The target was a DUF2513 domain-containing protein from Lachnospiraceae.

Target sequence: MKLNPECIRDILFEIESETSFGISFEYEPTRGKVAERLQKYEPEEVFYHIKQCELNGYLYNVSWYMDPSCMVTDLMPKAHSFLSDIREDTNWSKTKEISKKVGSASLNALTEIATGVISSLIQKQLGLQ

Starting minibinder sequence: QSLAELRAEFDSKLEEFAAIFQELAKKKGEKAVREADDDDDADDRPRYYKVDMEDPDFMKVYFEAAKELYKLQKAIEKAEAEDQ

This is the structural model for those sequences.
Amino acid sequence: MKLNPECIRDILFEIESETSFGISFEYEPTRGKVAERLQKYEPEEVFYHIKQCELNGYLYNVSWYMDPSCMVTDLMPKAHSFLSDIREDTNWSKTKEISKKVGSASLNALTEIATGVISSLIQKQLGLQ
Amino acid sequence: QSLAELRAEFDSKLEEFAAIFQELAKKKGEKAVREADDDDDADDRPRYYKVDMEDPDFMKVYFEAAKELYKLQKAIEKAEAEDQ
């Protein structure tokens, strides 16, 4: 399946919003328990992108259940940094635009591009250009 | 197709996938692990058996289960809405 940056962003933001001390994120599409932000995606796409986030070190403690559903205990620091970089819509738009132009669909490349967008803004604000 | 028939079809398909997962676990020398359900759910569906998503054989069956059971869940939701 081709990587979908919007799906990744929506998954990570939903996990951020639902997780806290003692509270995990749960995705239960076959029990009708799907957050509104994720309802536009088929479960195969959501599970694929949760697995991609897990494999790339974005998620802490993912449990996969056979009904099928999954649970994510929290975000890893890498994911928090990524979300911070793209939280402003203009930064996200630039990140996606650059990712599309360079033809990269990898999650690591998307993360590096987001970091670069923020670094450029910091340099501009400090007068370093 | 009636709501009762859809629910029965869902439960039957879920049991089919559960048997496949248990057979894969047996072949690999593993036991399926069932976690307690804190909600005291009377539903007999085996949603709490953990799956080894590092194994490509489990991953393949997992994605197939996601497709098939979701179709049935959507049909059930539609039938429930029509009963309102």

All structures and outcomes described here were computed, and none was measured.

Compared with the starting design, the variant carrying p.Glu54Asn/p.Leu69Asn showed a predicted loss of affinity. The binder's loop residue Glu54 had formed a salt bridge with target Lys51, and Leu69, in helix 2, had rested against target Pro68. The variant could not be placed reliably on the target, so its contacts offered no explanation, and neither change could be singled out.

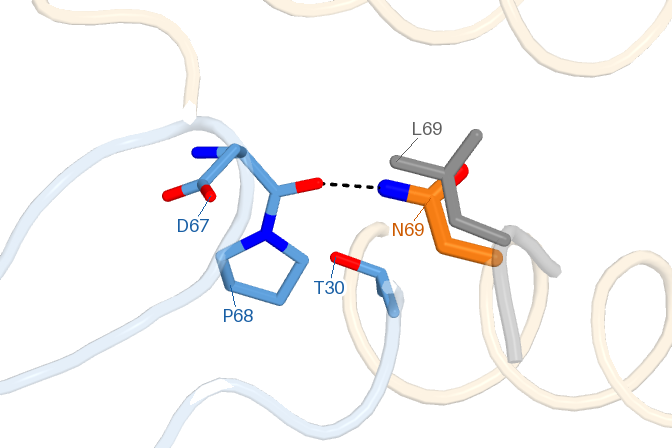
The p.Leu69Asn change, with the old side chain in gray, the new one in orange, and target Thr30, Asp67 and Pro68 in blue. Dashes in these pictures mark polar contacts in a single prediction; the text goes by what most predictions agree on, which may be fewer bonds.

Predicted binding with p.Glu54Gln held, and the starting design remained the current lead. Glutamine gave up the salt bridge and only grazed target Lys51, but it also removed a negative charge from the vicinity of the target's own Glu54. The lost attraction and the relieved repulsion may have cancelled.

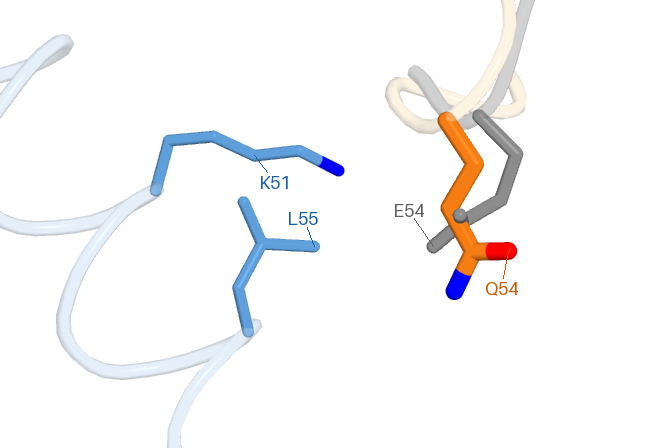
The p.Glu54Gln change beside target Lys51 and Leu55.

The change p.Ala66Thr was predicted to make a tighter binder and was carried forward. Alanine in helix 2 had touched target Phe47, whereas threonine reached both Phe47 and Pro43, suggesting that the larger side chain filled spare room against the target helix. Binder Arg47 also gained a salt bridge with target Glu26.

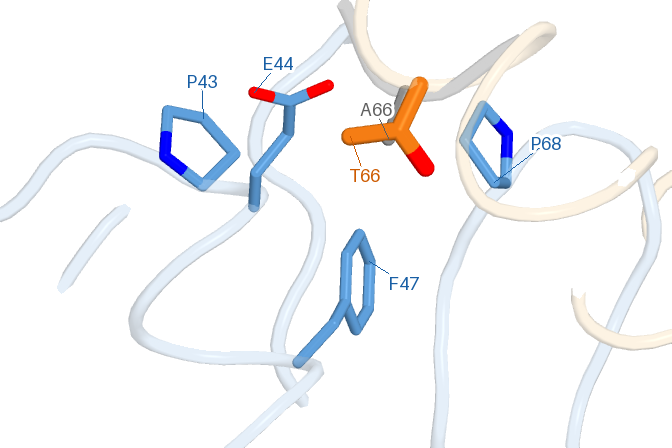
The p.Ala66Thr change among target Pro43, Glu44, Phe47 and Pro68.

Against the current lead, p.Tyr49Met showed no real difference in computed affinity and was set aside. Both residues lay against target Met66 and formed a hydrogen bond with it, backbone to backbone. Such a bond requires no particular side chain, which probably helped this loop position accept the exchange.

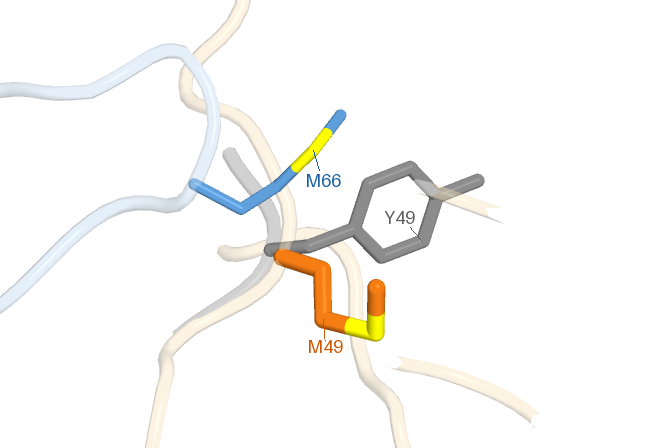
The p.Tyr49Met change next to target Met66.

Modelled binding with p.Arg45Asn/p.Val51Ile worsened, and both loop changes were dropped. Arg45 had sat near the like charge of target Arg31, while asparagine found no lasting partner. Isoleucine kept valine's backbone hydrogen bond to target Trp64 and its packing against Trp64 and Met66. These contacts did not account for the loss.

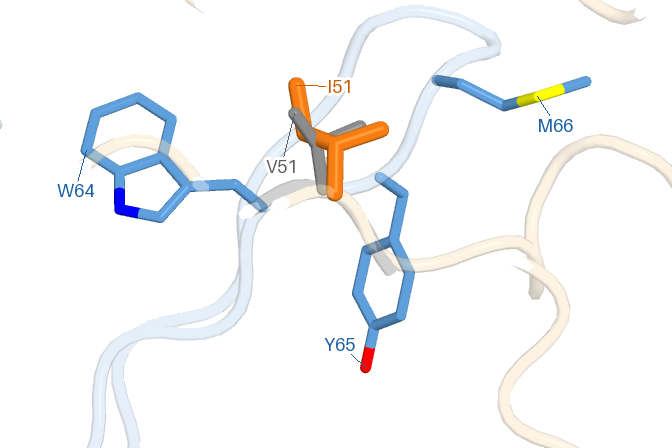
The p.Val51Ile change alongside target Trp64, Tyr65 and Met66.

The change p.Leu14Asn was predicted to make a looser binder and was not kept. Leucine in helix 1 had leaned against target Asp67, which asparagine scarcely reached. Binder Arg45 gained a salt bridge to that aspartate, but in helix 2, Met59 parted from target Lys51 and Phe63 from target Phe47 and Tyr48. The nonpolar leucine may therefore have helped to seat the binder as a whole.

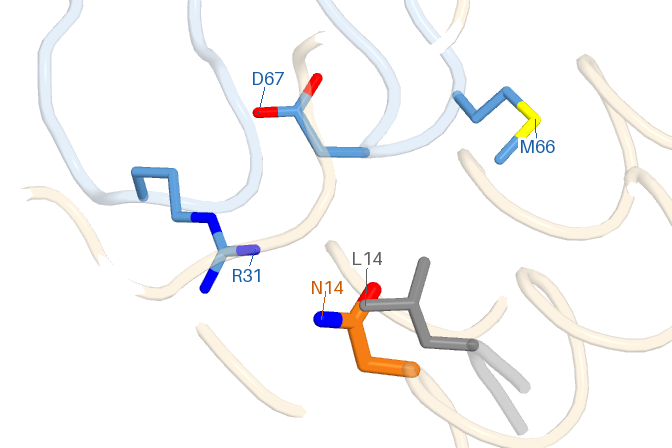
The p.Leu14Asn change near target Arg31, Met66 and Asp67.

Relative to the current lead, p.Met53Glu showed a large loss of predicted affinity and was rejected. Glutamate preserved this loop residue's backbone hydrogen bond to target Lys51 and its contact with Trp64, but brought a negative charge close to target Glu54. Binder Val51 also lost its packing against target Trp64 and Met66. Repulsion and the cost of withdrawing a carboxylate from water were plausible causes.

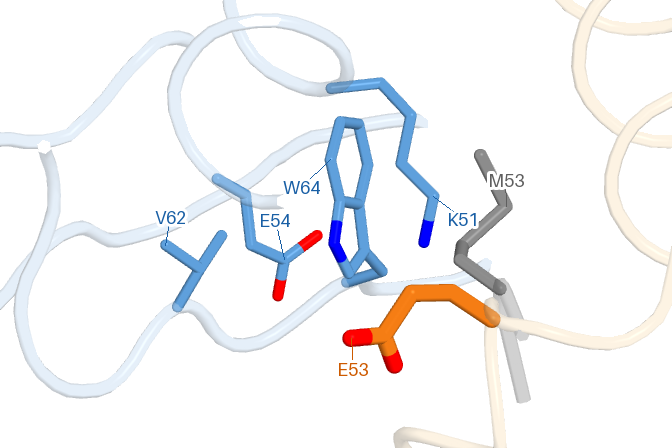
The p.Met53Glu change among target Lys51, Glu54, Val62 and Trp64.

Computed binding with p.Phe63Gly held, and the current lead stood. The ring in helix 2 had lain against target Phe47 and Tyr48, whereas glycine made no persistent contact. New interactions elsewhere, including a salt bridge from binder Lys67 to target Glu44, may have compensated for the missing aromatic packing.

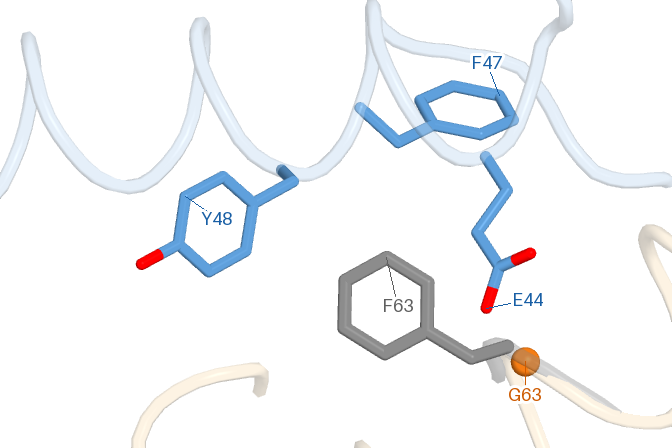
The p.Phe63Gly change opposite target Glu44, Phe47 and Tyr48.

The change p.Gln73Phe gave a binder expected to be tighter, and it joined Thr66 in the current lead. Glutamine in helix 2 had met only target Thr30, while phenylalanine extended across Thr30, Arg31 and Gly32. A broad, flat ring probably suited this target loop, where glycine leaves the backbone open to close approach.

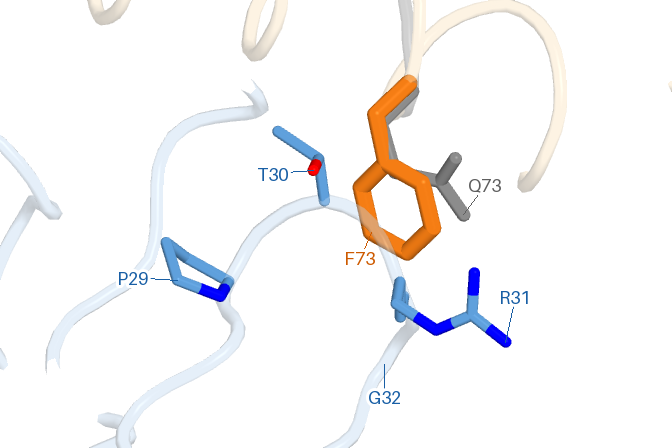
The p.Gln73Phe change beside target Pro29, Thr30, Arg31 and Gly32.

Compared with this new lead, p.Ala18Lys showed about the same predicted affinity and was not adopted. Alanine in helix 1 had only brushed target Met66. Lysine made fuller contact, presumably through its hydrocarbon stem, but confining a flexible, charged side chain may have offset the benefit.

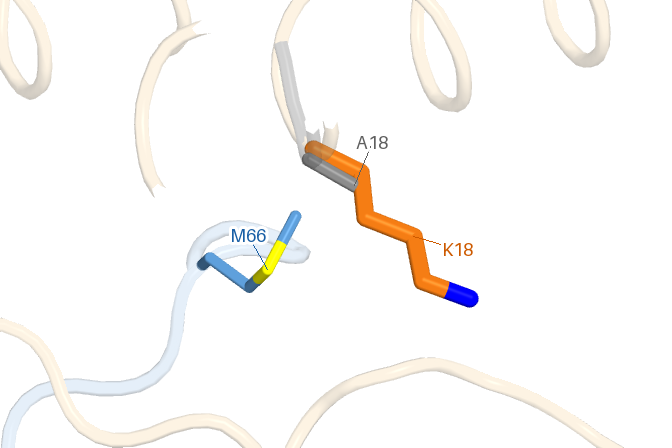
The p.Ala18Lys change next to target Met66.

Modelled binding with p.Lys50Leu held, so lysine stayed. In the binder loop, leucine kept the contact with target Tyr65 and added Ser63, while neighbouring binder Val51 lost its packing against target Trp64. One contact appeared to have been traded for another.

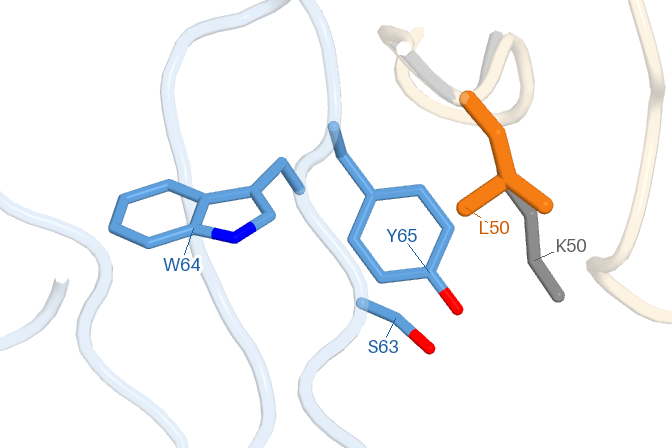
The p.Lys50Leu change alongside target Ser63, Trp64 and Tyr65.

The change p.Phe73Met was predicted to make a far looser binder, and phenylalanine was retained. Methionine touched target Thr30 but relinquished Arg31 and Gly32, returning to the footprint of the original glutamine. Nonpolar character alone thus seemed insufficient, and the ring's breadth and rigidity were probably what counted.

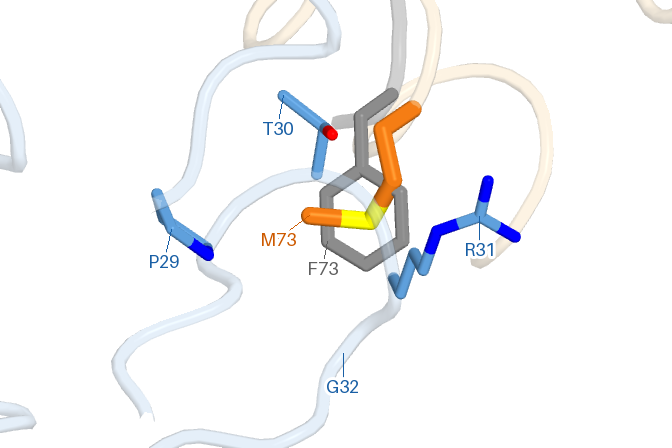
The p.Phe73Met change beside target Pro29, Thr30, Arg31 and Gly32.

Against the current lead, p.Arg45Glu showed essentially unchanged computed affinity and was left out. Arginine had only skimmed target Thr30 and Arg31, and glutamate settled on no target residue. Such marginal involvement could explain why even a charge reversal was tolerated.

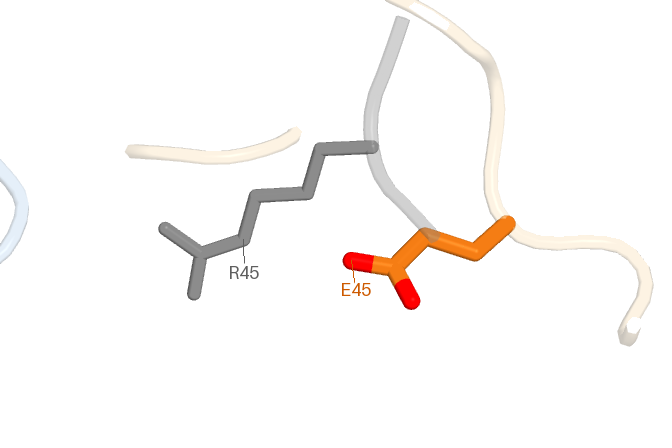
The p.Arg45Glu change, with the old binder laid onto the new pose and no target residue close enough to be drawn.

Predicted binding with p.Met53Ile worsened sharply, and the variant was discarded. Isoleucine still touched target Lys51 but lost the backbone hydrogen bond to it and the contact with Trp64. Binder Glu35 also came away from target Tyr65, and Val51 from target Met66. Since a charged and a branched replacement both fared badly, the site appeared to need methionine's combination of reach, flexibility and nonpolar surface.

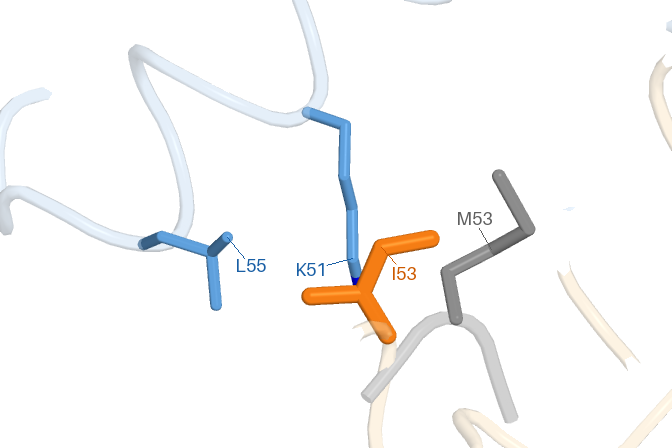
The p.Met53Ile change near target Lys51 and Leu55, with the old binder laid onto the new pose.

The pair p.Tyr49Met/p.Tyr62Phe was predicted to make a tighter binder, and both changes entered the current lead. Met49 preserved the backbone hydrogen bond and packing with target Met66. In helix 2, Phe62 stayed against target Phe47, Trp64 and Pro68, but gave up tyrosine's packing with Tyr65 and its hydrogen bonds to the backbone of Tyr65 and Ser69. Meanwhile, binder Arg45 gained salt bridges with target Glu26 and Glu28. The hydroxyl's bonds may not have repaid the cost of burying it. However, although p.Tyr49Met had been neutral in an earlier lead, p.Tyr62Phe was never tried alone, so the gain could be assigned only to the pair.

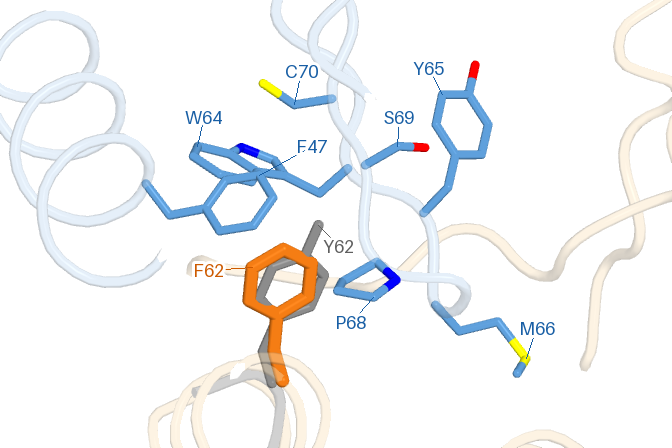
The p.Tyr62Phe change among target residues including Phe47, Trp64, Tyr65, Pro68 and Ser69.

Relative to that lead, p.Val51Ile alone showed no appreciable shift in predicted affinity, and valine remained. Both residues made the backbone hydrogen bond to target Trp64 and lay along Trp64, Tyr65 and Met66, so the extra carbon apparently added little. This hinted that isoleucine had not by itself caused the loss with p.Arg45Asn/p.Val51Ile, though the surrounding sequence had since changed.

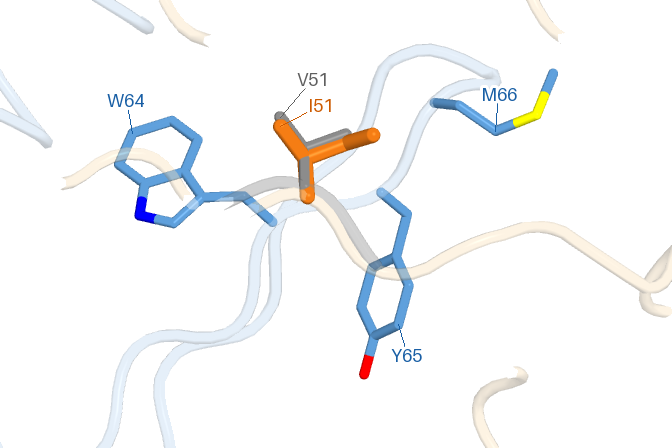
The p.Val51Ile change against target Trp64, Tyr65 and Met66.

Computed binding with p.Lys50Val held, and the change was not taken up. Valine met target Tyr65 as lysine had, suggesting again that this position accepted varied side chains. Binder Arg45 lost its salt bridges with target Glu26 and Glu28 without evident penalty, which argued against their being essential.

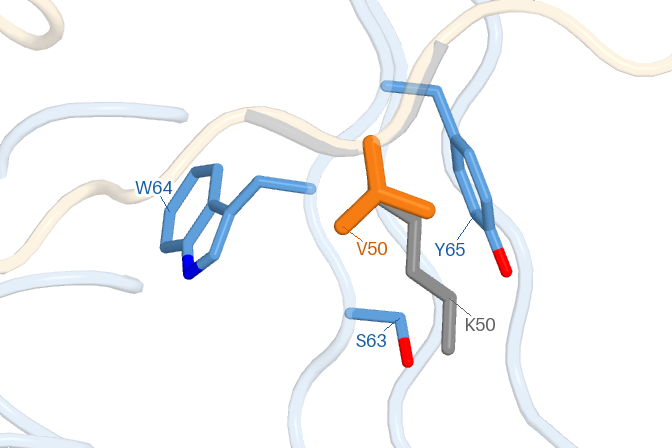
The p.Lys50Val change alongside target Ser63, Trp64 and Tyr65.

The best design overall carried p.Tyr49Met/p.Tyr62Phe/p.Ala66Thr/p.Gln73Phe. Its interface was modelled with confidence, and its predicted binding was far better than that of the starting design.

Final minibinder sequence: QSLAELRAEFDSKLEEFAAIFQELAKKKGEKAVREADDDDDADDRPRYMKVDMEDPDFMKVFFEATKELYKLFKAIEKAEAEDQ

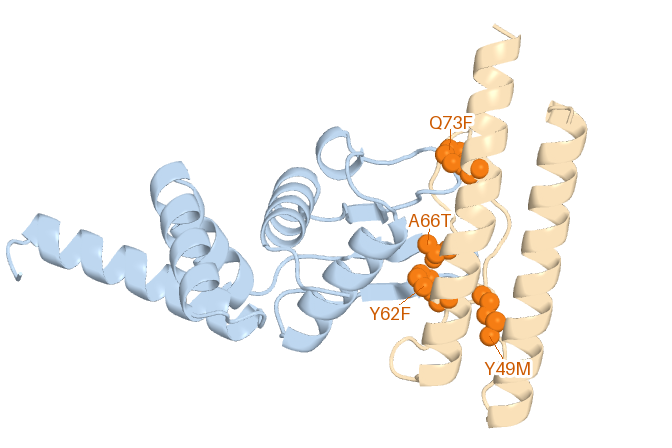
The whole final complex, with the target in pale blue, the binder in pale orange, and the side chains that differ from the start as orange spheres.

The predictions favored a binder whose loop paired its backbone with target Met66 and Trp64 through positions 49 and 51, and set a long, flexible, nonpolar Met53 against target Lys51 and Trp64. In helix 2, they favored threonine at 66 against target Pro43 and Phe47, an aromatic ring at 73 across target Thr30 to Gly32, and, in combination with Met49, phenylalanine at 62 among target Phe47, Trp64 and Pro68. Leucine was preferred to asparagine at binder position 14, while positions 18, 50 and 63 tolerated the replacements tried. The changes most clearly to avoid were a negative charge or a branched isoleucine at binder position 53 and loss of the ring at 73, followed by the pairs p.Glu54Asn/p.Leu69Asn and p.Arg45Asn/p.Val51Ile. Overall, predicted binding appeared to depend more on well-fitted packing at a few sites than on additional salt bridges.